# Nanobody design against an actinomycete phosphopantetheine-binding protein

A leucine lay at the heart of this site on a phosphopantetheine-binding protein from Actinomycetes. The starting nanobody met it with all three binding loops: CDR1 and CDR2 packed against it, and CDR3 formed a hydrogen bond with its backbone. All structures and binding effects here were computed, and experiments would be needed to confirm them.

Target sequence: MDGTTSTAGNAGTDHNAGAGGTAGTAGPAPAPAPPTSADLRASVSAMIGTPPGEIAGDANLVLLGLGSLEMMRLVNRWRRQGLAIEFRDLAAEPTIDAWTERLASAGAKGSPGAKR

Starting nanobody: QVQLVESGGGLVQAGGSLRLACIASGRTFSIPAMAWFRQAPGKEREFVAAISWEMGFTYYGESVKGRFTISRDNAKNTVYLQMNRLKPEDTAVYFCAAGKFFASSSGIRYDKTFWGQGTQVTVSS

In silico complex, binder last:
């Protein structure tokens, strides 16, 4: 008198729990794309309040009110994403265009090419 | 409210030098940058130079680049314009400005700017 609906059908469940956790593991995720100029305008806009459409690509961001603290926050965020960028790189030419170019280069280095 | 007072204008021979000063007072701590503009009779106001308070970044108008130097003394709330190798074309009223400056290759725009009364610079040939 086995009102057991799970008697035969569940026998493999306990033993399969460990196996199910290993087979789906993928390799490393692809490196994320570097920020675009639109991404940069949005980030700067959020920090200084200037609408993104008003930020020309060659406008000096420091004269618009972007300070050293905000610049360092951006550096730290991008370094956590694997980009090889430093504060002095941003401070040397504080513009969307210069930063876009530097971050594209840093993204290329962050996806290491064939080294022997 | 910010008040700006310029000084140091005057008459100088071509090839000479002058140093302008602009003293800021009032609620100055929220202002990101200071600038100099100039206006000759019958002409539109022309951007000369700008400097950021915190980081000391400078930006120069093309006609003065290499001849003029902007600087600041944060302790005195003062911005200076050192003008060297002056030409008759530099004759103008020079205005100090405080605010946010959109400096790019398409020109200079500014918003919510405080202005001084101006100081006359006259360069004789």
């Amino acid at each position: 008198m086995d009102g057991t609906t799970s008697t035969a059908g569940n026998a493999g469940t306990d033993h399969n729990a460990g196996a199910g956790g290993t087979a789906g593991t993928a390799g490393p995720a692809p490196a994320p794309a570097p920020p675009t100029s639109a991404d940069l305008r949005a980030s700067v806009s959020a920090m200084i309040g200037t609408p993104p459409g008003e930020i020309a690509g060659d406008a000096n961001l420091v004269l618009l009110g972007l300070g050293s603290l905000e610049m360092m926050r951006l550096v730290n965020r991008w370094r956590r994403q694997g980009l090889a960028i430093e504060f002095r790189d941003l401070a040397a030419e504080p513009t969307i265009d210069a930063w876009t170019e530097r971050l594209a280069s840093a993204g290329a280095k962050g996806s290491p090419g064939a080294k022997r | 409210q910010v008040q700006l007072v310029e000084s140091g204008g005057g008459l100088v021979q071509a090839g000479g030098s002058l140093r302008l000063a602009c003293i800021a007072s009032g609620r100055t701590f929220s202002i990101p940058a200071m600038a100099w503009f100039r206006q000759a009779p019958g002409k539109e106001r022309e951007f000369v130079a700008a400097i950021s308070w915190e980081m000391g970044f400078t930006y120069y108008g093309e006609s003065v680049k290499g001849r003029f130097t902007i600087s600041r003394d944060n302790a005195k709330n003062t911005v200076y314009l050192q003008m060297n190798r002056l030409k008759p074309e530099d004759t103008a009223v020079y205005f100090c400005a405080a605010g946010k400056f959109f400096a790019s290759s398409s020109g200079i725009r500014y918003d919510k700017t405080f202005w001084g009364q101006g100081t006359q610079v006259t360069v004789s040939s």

Residues are numbered sequentially along each chain, without an antibody numbering scheme. Each variant was made from, and compared with, the parent sequence, meaning the best design up to that point.

## M55F

Binder M55, in CDR2, rested against target V62, S68 and M71. With phenylalanine in its place, the nanobody was less likely to bind, by the model. Of those partners the ring kept only S68, suggesting that it could not follow the surface as the flexible methionine had.

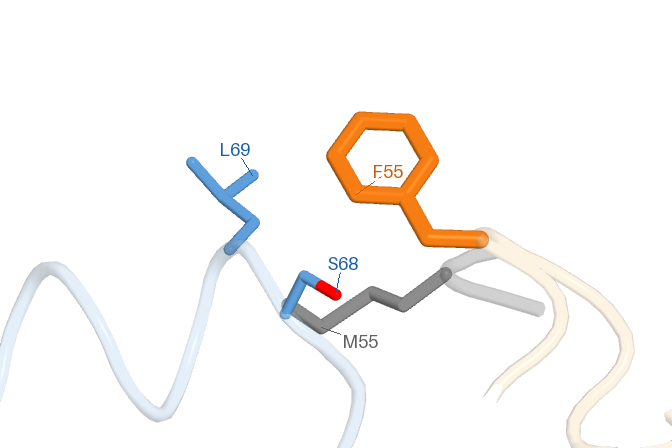
M55F near target S68 and L69, with the old binder laid onto the new pose, the old side chain in gray, the new one in orange and target residues in blue. These views use one predicted model apiece and draw its polar contacts as dashes; the text goes by what most predictions agree on, which may be fewer bonds.

## M55W

Tryptophan was next to replace the methionine lying on target V62, S68 and M71. The model rated this variant less likely to bind, so M55 stayed. W55 retained those partners and also touched target G67, F87 and A91, so lost contact did not explain the result. The site may suit a slender, adaptable chain better than either rigid aromatic.

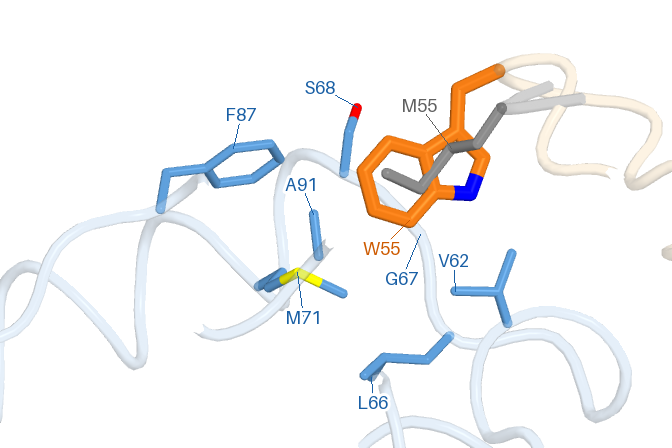
M55W with target V62, G67, S68, M71, F87 and A91.

## F57S

Binder F57, also in CDR2, leaned on target V62 and P94. Changing it to serine made binding more likely in the model, and this variant became the parent sequence. S57 gave up P94, stayed against V62 and formed a hydrogen bond with target N60. A small hydroxyl side chain probably suited the spot beside this asparagine because it could pair with the amide, which a phenyl ring does poorly.

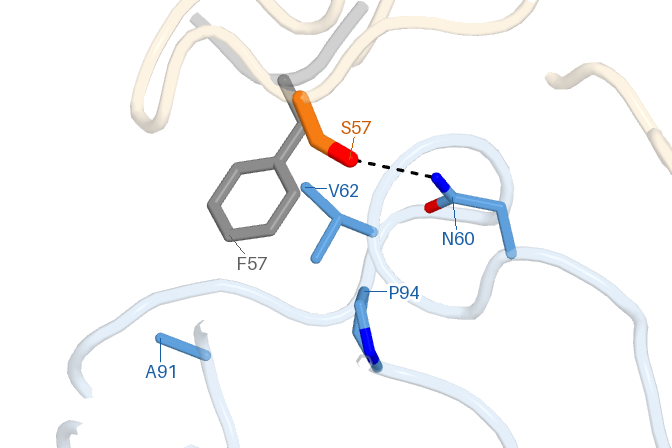
F57S beside target N60, V62, A91 and P94.

## K100I

In CDR3, binder K100 lay along target L64 and donated a hydrogen bond to the backbone of target I48. The isoleucine variant was far less likely to bind, by the model, and was set aside. No reliable bound arrangement emerged, so its contacts could not be read. Isoleucine is shorter, branched near the backbone and uncharged, and any of these differences could have mattered.

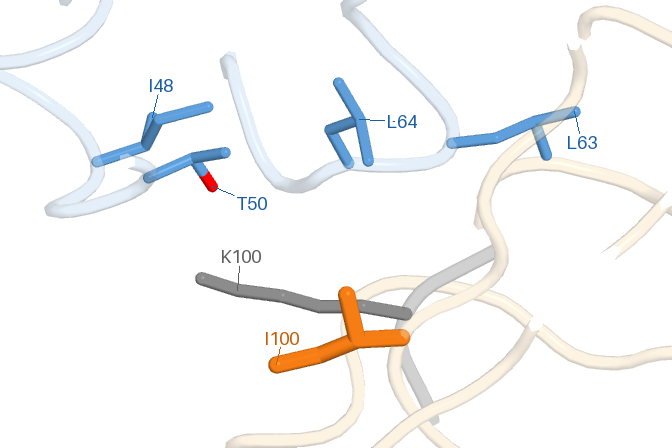
K100I laid onto the earlier design's pose, with target I48, T50, L63 and L64.

## G107D

This change put aspartate at binder G107, a CDR3 position with no persistent target contact. By the model, the variant was more likely to bind, and it became the parent sequence, now carrying F57S/G107D.

D107 only grazed target E54. Elsewhere, binder F102 gained packing against that glutamate, while binder M55 lost a contact it had made with target F87 in the previous parent. A faint contact between two acids hardly explained the gain. Aspartate may instead have helped shape CDR3, since it allows the backbone less freedom than glycine.

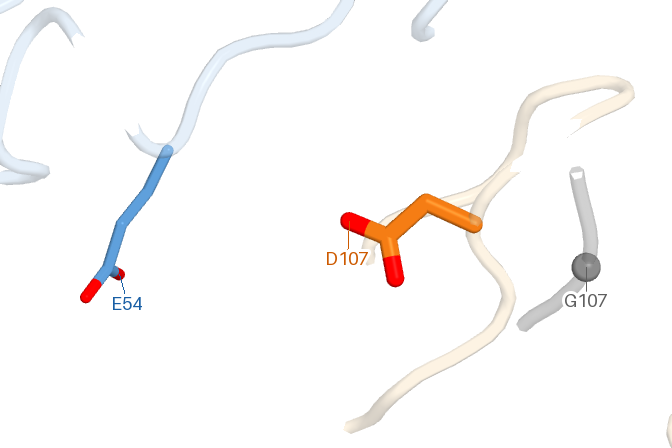
G107D and target E54.

## G99A

Binder G99, in CDR3, made only glancing contact with target L63. Adding a methyl group through a change to alanine left the nanobody much less likely to bind, according to the model, and the glycine was kept. The variant could not be placed on the target with confidence. The loop may have needed the tight spacing or unusual backbone angles that glycine permits.

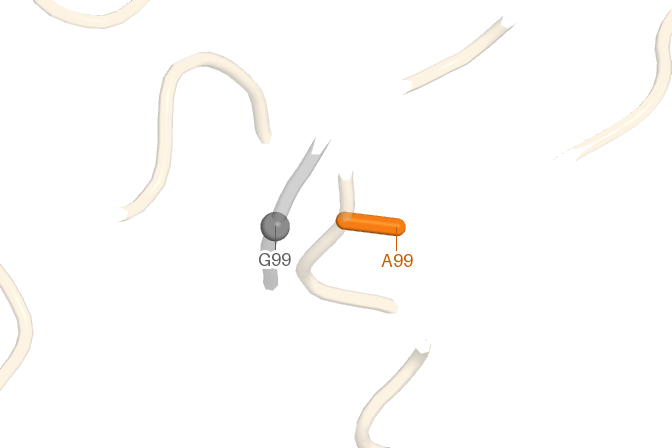
G99A, with no target residue near enough to be drawn.

## F101I

Isoleucine replaced binder F101, the CDR3 residue whose backbone was hydrogen-bonded to that of target L63. The model judged binding less likely, and the parent sequence stood.

The backbone bond survived. Binder M55 traded target G67 for F87, binder K100 gained a hydrogen bond to target T50, and binder F102 lost its packing on target E54. These scattered shifts suggested that the ring at 101 helped position the surrounding loops.

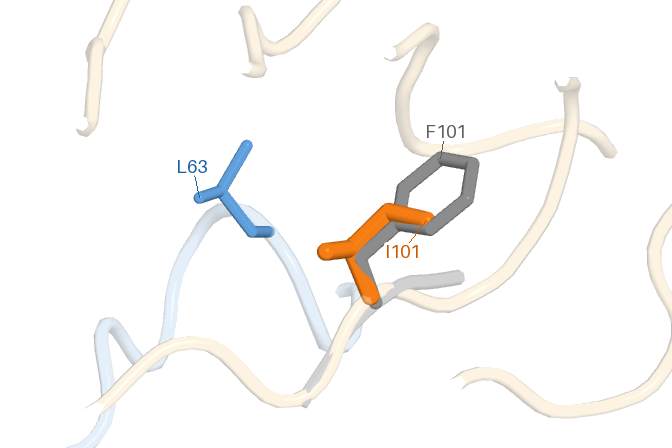
F101I next to target L63.

## S57F

Binder S57, hydrogen-bonded to target N60 and touching V62, was changed back to phenylalanine with D107 still present. The reversion was far less likely to bind, by the model, and was dropped. The ring contacted target V62, A91 and P94 but made no hydrogen bond to N60. Wider nonpolar contact apparently did not make up for serine's small size and polar pairing.

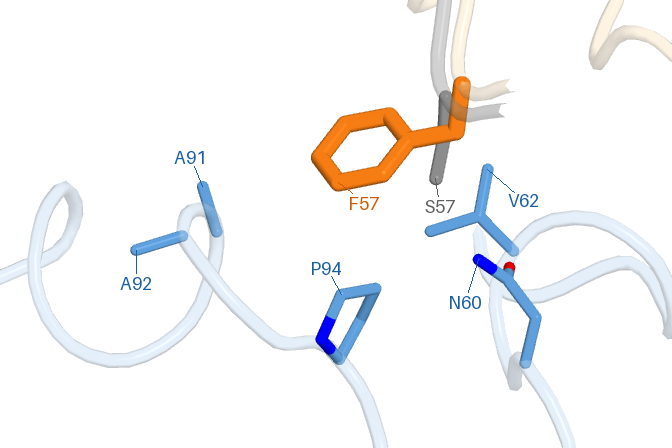
S57F among target N60, V62, A91, A92 and P94.

## F101A

Binder F101, the backbone partner of target L63, was trimmed to alanine. The modelled likelihood of binding fell sharply, so F101 remained.

A101 merely brushed target L63 and L64, and the backbone bond was gone. In CDR2, binder E54 lost a hydrogen bond and packing with target S68, and binder S57 lost its bond to target N60, although binder Y59 gained contact with target N60 and L63. Side-chain bulk at 101 seemed to support the wider interface, with isoleucine a partial substitute for the ring and alanine a poor one.

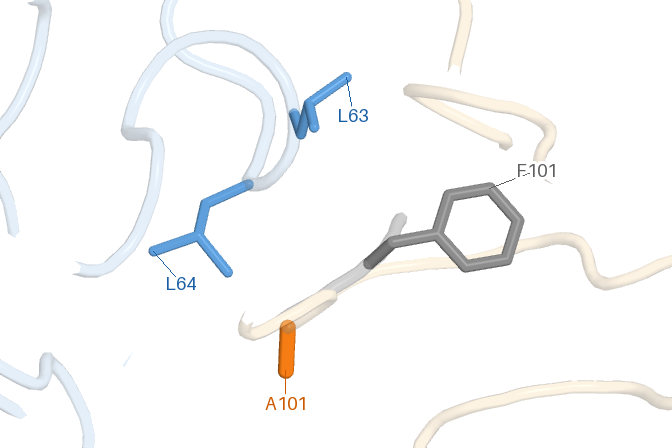
F101A with target L63 and L64.

## S57M

Methionine took the place of binder S57, which bonded to target N60 and sat against V62. The model found this variant much less likely to bind, and serine was retained. Like phenylalanine, M57 reached target V62, A91 and P94 without bonding to N60. Binder E54 also lost its packing on target S68, as did binder M55 on target G67. Both a flexible and a rigid hydrophobe had now trailed serine, pointing to a preference for a small polar residue.

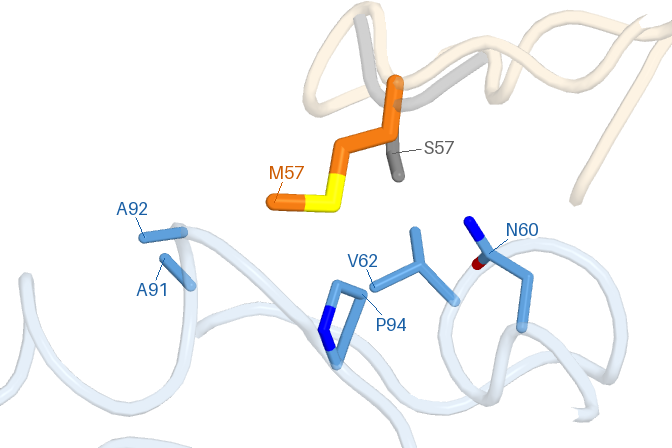
S57M alongside target N60, V62, A91, A92 and P94.

## E54K

The binder's own E54, in CDR2, packed against target S68 and formed hydrogen bonds with its backbone and side chain. Reversing the charge with lysine made the design far less likely to bind in the model, and the change was discarded. K54 had no lasting contact with the target. A carboxylate can accept hydrogen bonds from both a backbone NH and a serine hydroxyl, and lysine's inability to do so was the likely cause.

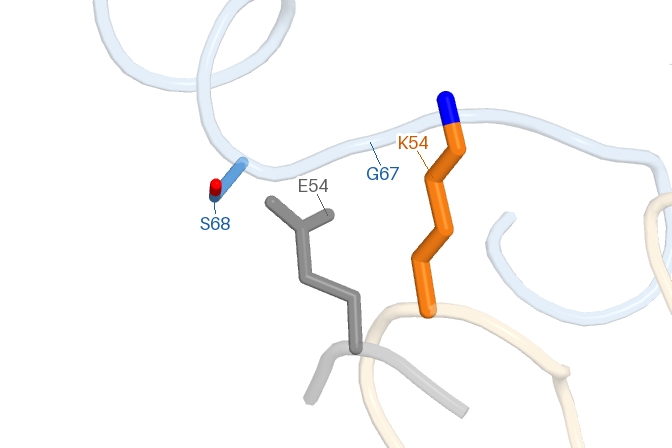
Binder change E54K near target G67 and S68.

## S52T

Binder S52, in CDR2, lightly touched target V62 and L63 before it was changed to threonine. By the model, binding became much less likely, and S52 was kept. The prediction gave no trustworthy complex to inspect. One possibility was that threonine's extra methyl group crowded the target or the neighbouring binder residues.

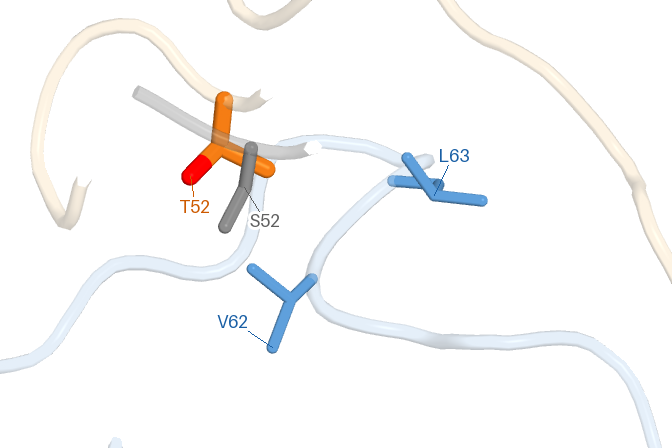
S52T beside target V62 and L63.

## S104G

Glycine replaced binder S104, which sat in CDR3 against target loop residues D58 and A59. This variant was far less likely to bind than the parent sequence, by the model, and was not carried forward. G104 scarcely reached either residue, and binder M55 exchanged target G67 for F87. Removing the side chain probably cost local packing and may have loosened the stretch where binder A103 and S105 bonded to target N60 and D58.

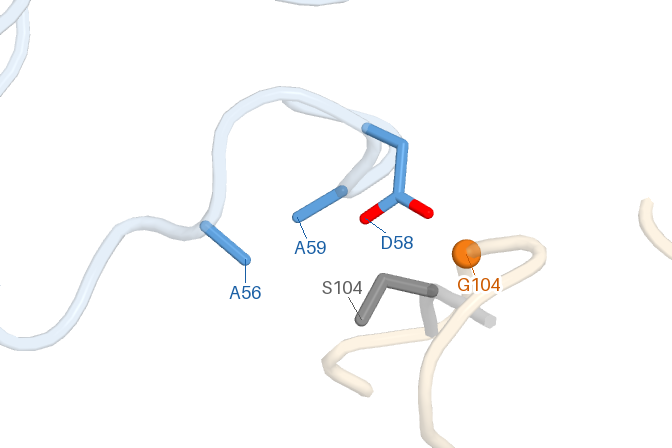
S104G with target A56, D58 and A59.

## K100L

In this parent sequence, binder K100 rested on target L64 without the earlier bond to target I48. A change to leucine greatly lowered the modelled chance of binding, so lysine stayed. As with isoleucine, no dependable pose was found. Leucine branches farther from the backbone, so the shared problem was more plausibly the loss of lysine's charge or its long, slim shape.

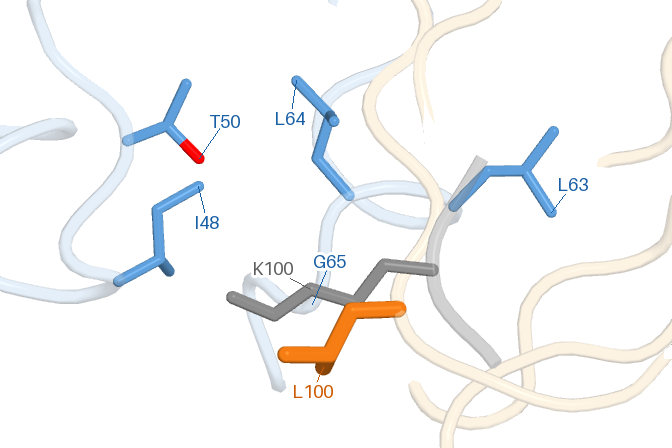
K100L laid onto the earlier design's pose, with target I48, T50, L63, L64 and G65.

## R109H

Binder R109, in CDR3, had formed a salt bridge with target E54 in the starting design but only skimmed it in the parent sequence. With histidine there, the model considered the nanobody far less likely to bind, and the change was not kept. The variant had no well-defined placement on the target. The faint original contact did not explain so large a drop, though arginine's reach or positive charge may have helped near the acidic residues of both chains.

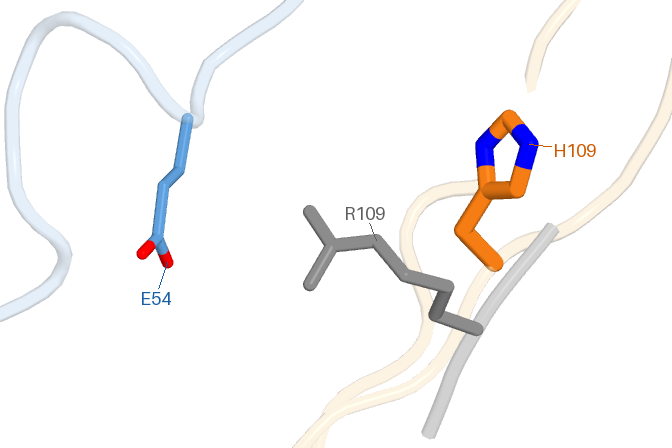
R109H and target E54.

## The final design: F57S/G107D

The best design overall carried F57S/G107D. By the model, it was far more likely to bind than the starting nanobody, and its interface was predicted with confidence.

Final nanobody: QVQLVESGGGLVQAGGSLRLACIASGRTFSIPAMAWFRQAPGKEREFVAAISWEMGSTYYGESVKGRFTISRDNAKNTVYLQMNRLKPEDTAVYFCAAGKFFASSSDIRYDKTFWGQGTQVTVSS

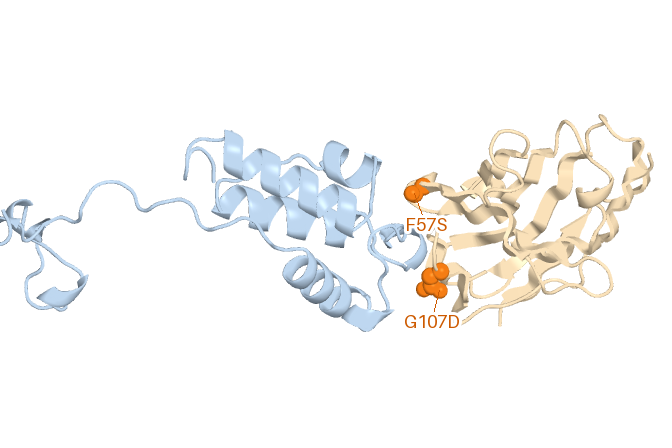
The whole final complex, with the target in pale blue, the binder in pale orange and the side chains changed by F57S/G107D as orange spheres.

## What this target wants from a binder

The predictions favored nonpolar packing around target V62, L63 and L64, held in register by hydrogen bonds. Binder A33 and A50 met L63, while binder K100 and F102 covered L64. In CDR3, F101 and A103 paired backbone to backbone with target L63 and N60, and S104 and S105 engaged target D58.

In CDR2, the model preferred glutamate at 54 to accept hydrogen bonds from target S68, flexible methionine at 55 against target V62 and M71, and a small hydroxyl at 57 for target N60. In CDR3, it preferred lysine at 100, an aromatic ring at 101, serine at 104, aspartate over glycine at 107 and arginine at 109.

The predictions argued against aromatics at binder position 55, large hydrophobes at 57, lysine at 54, branched hydrophobes at 100 and smaller side chains at 101 or 104. They also favored leaving binder S52, G99 and R109 alone, although each hardly touched the target. Sparse contact did not make a position safe to change, and broader contact did not by itself make predicted binding more likely.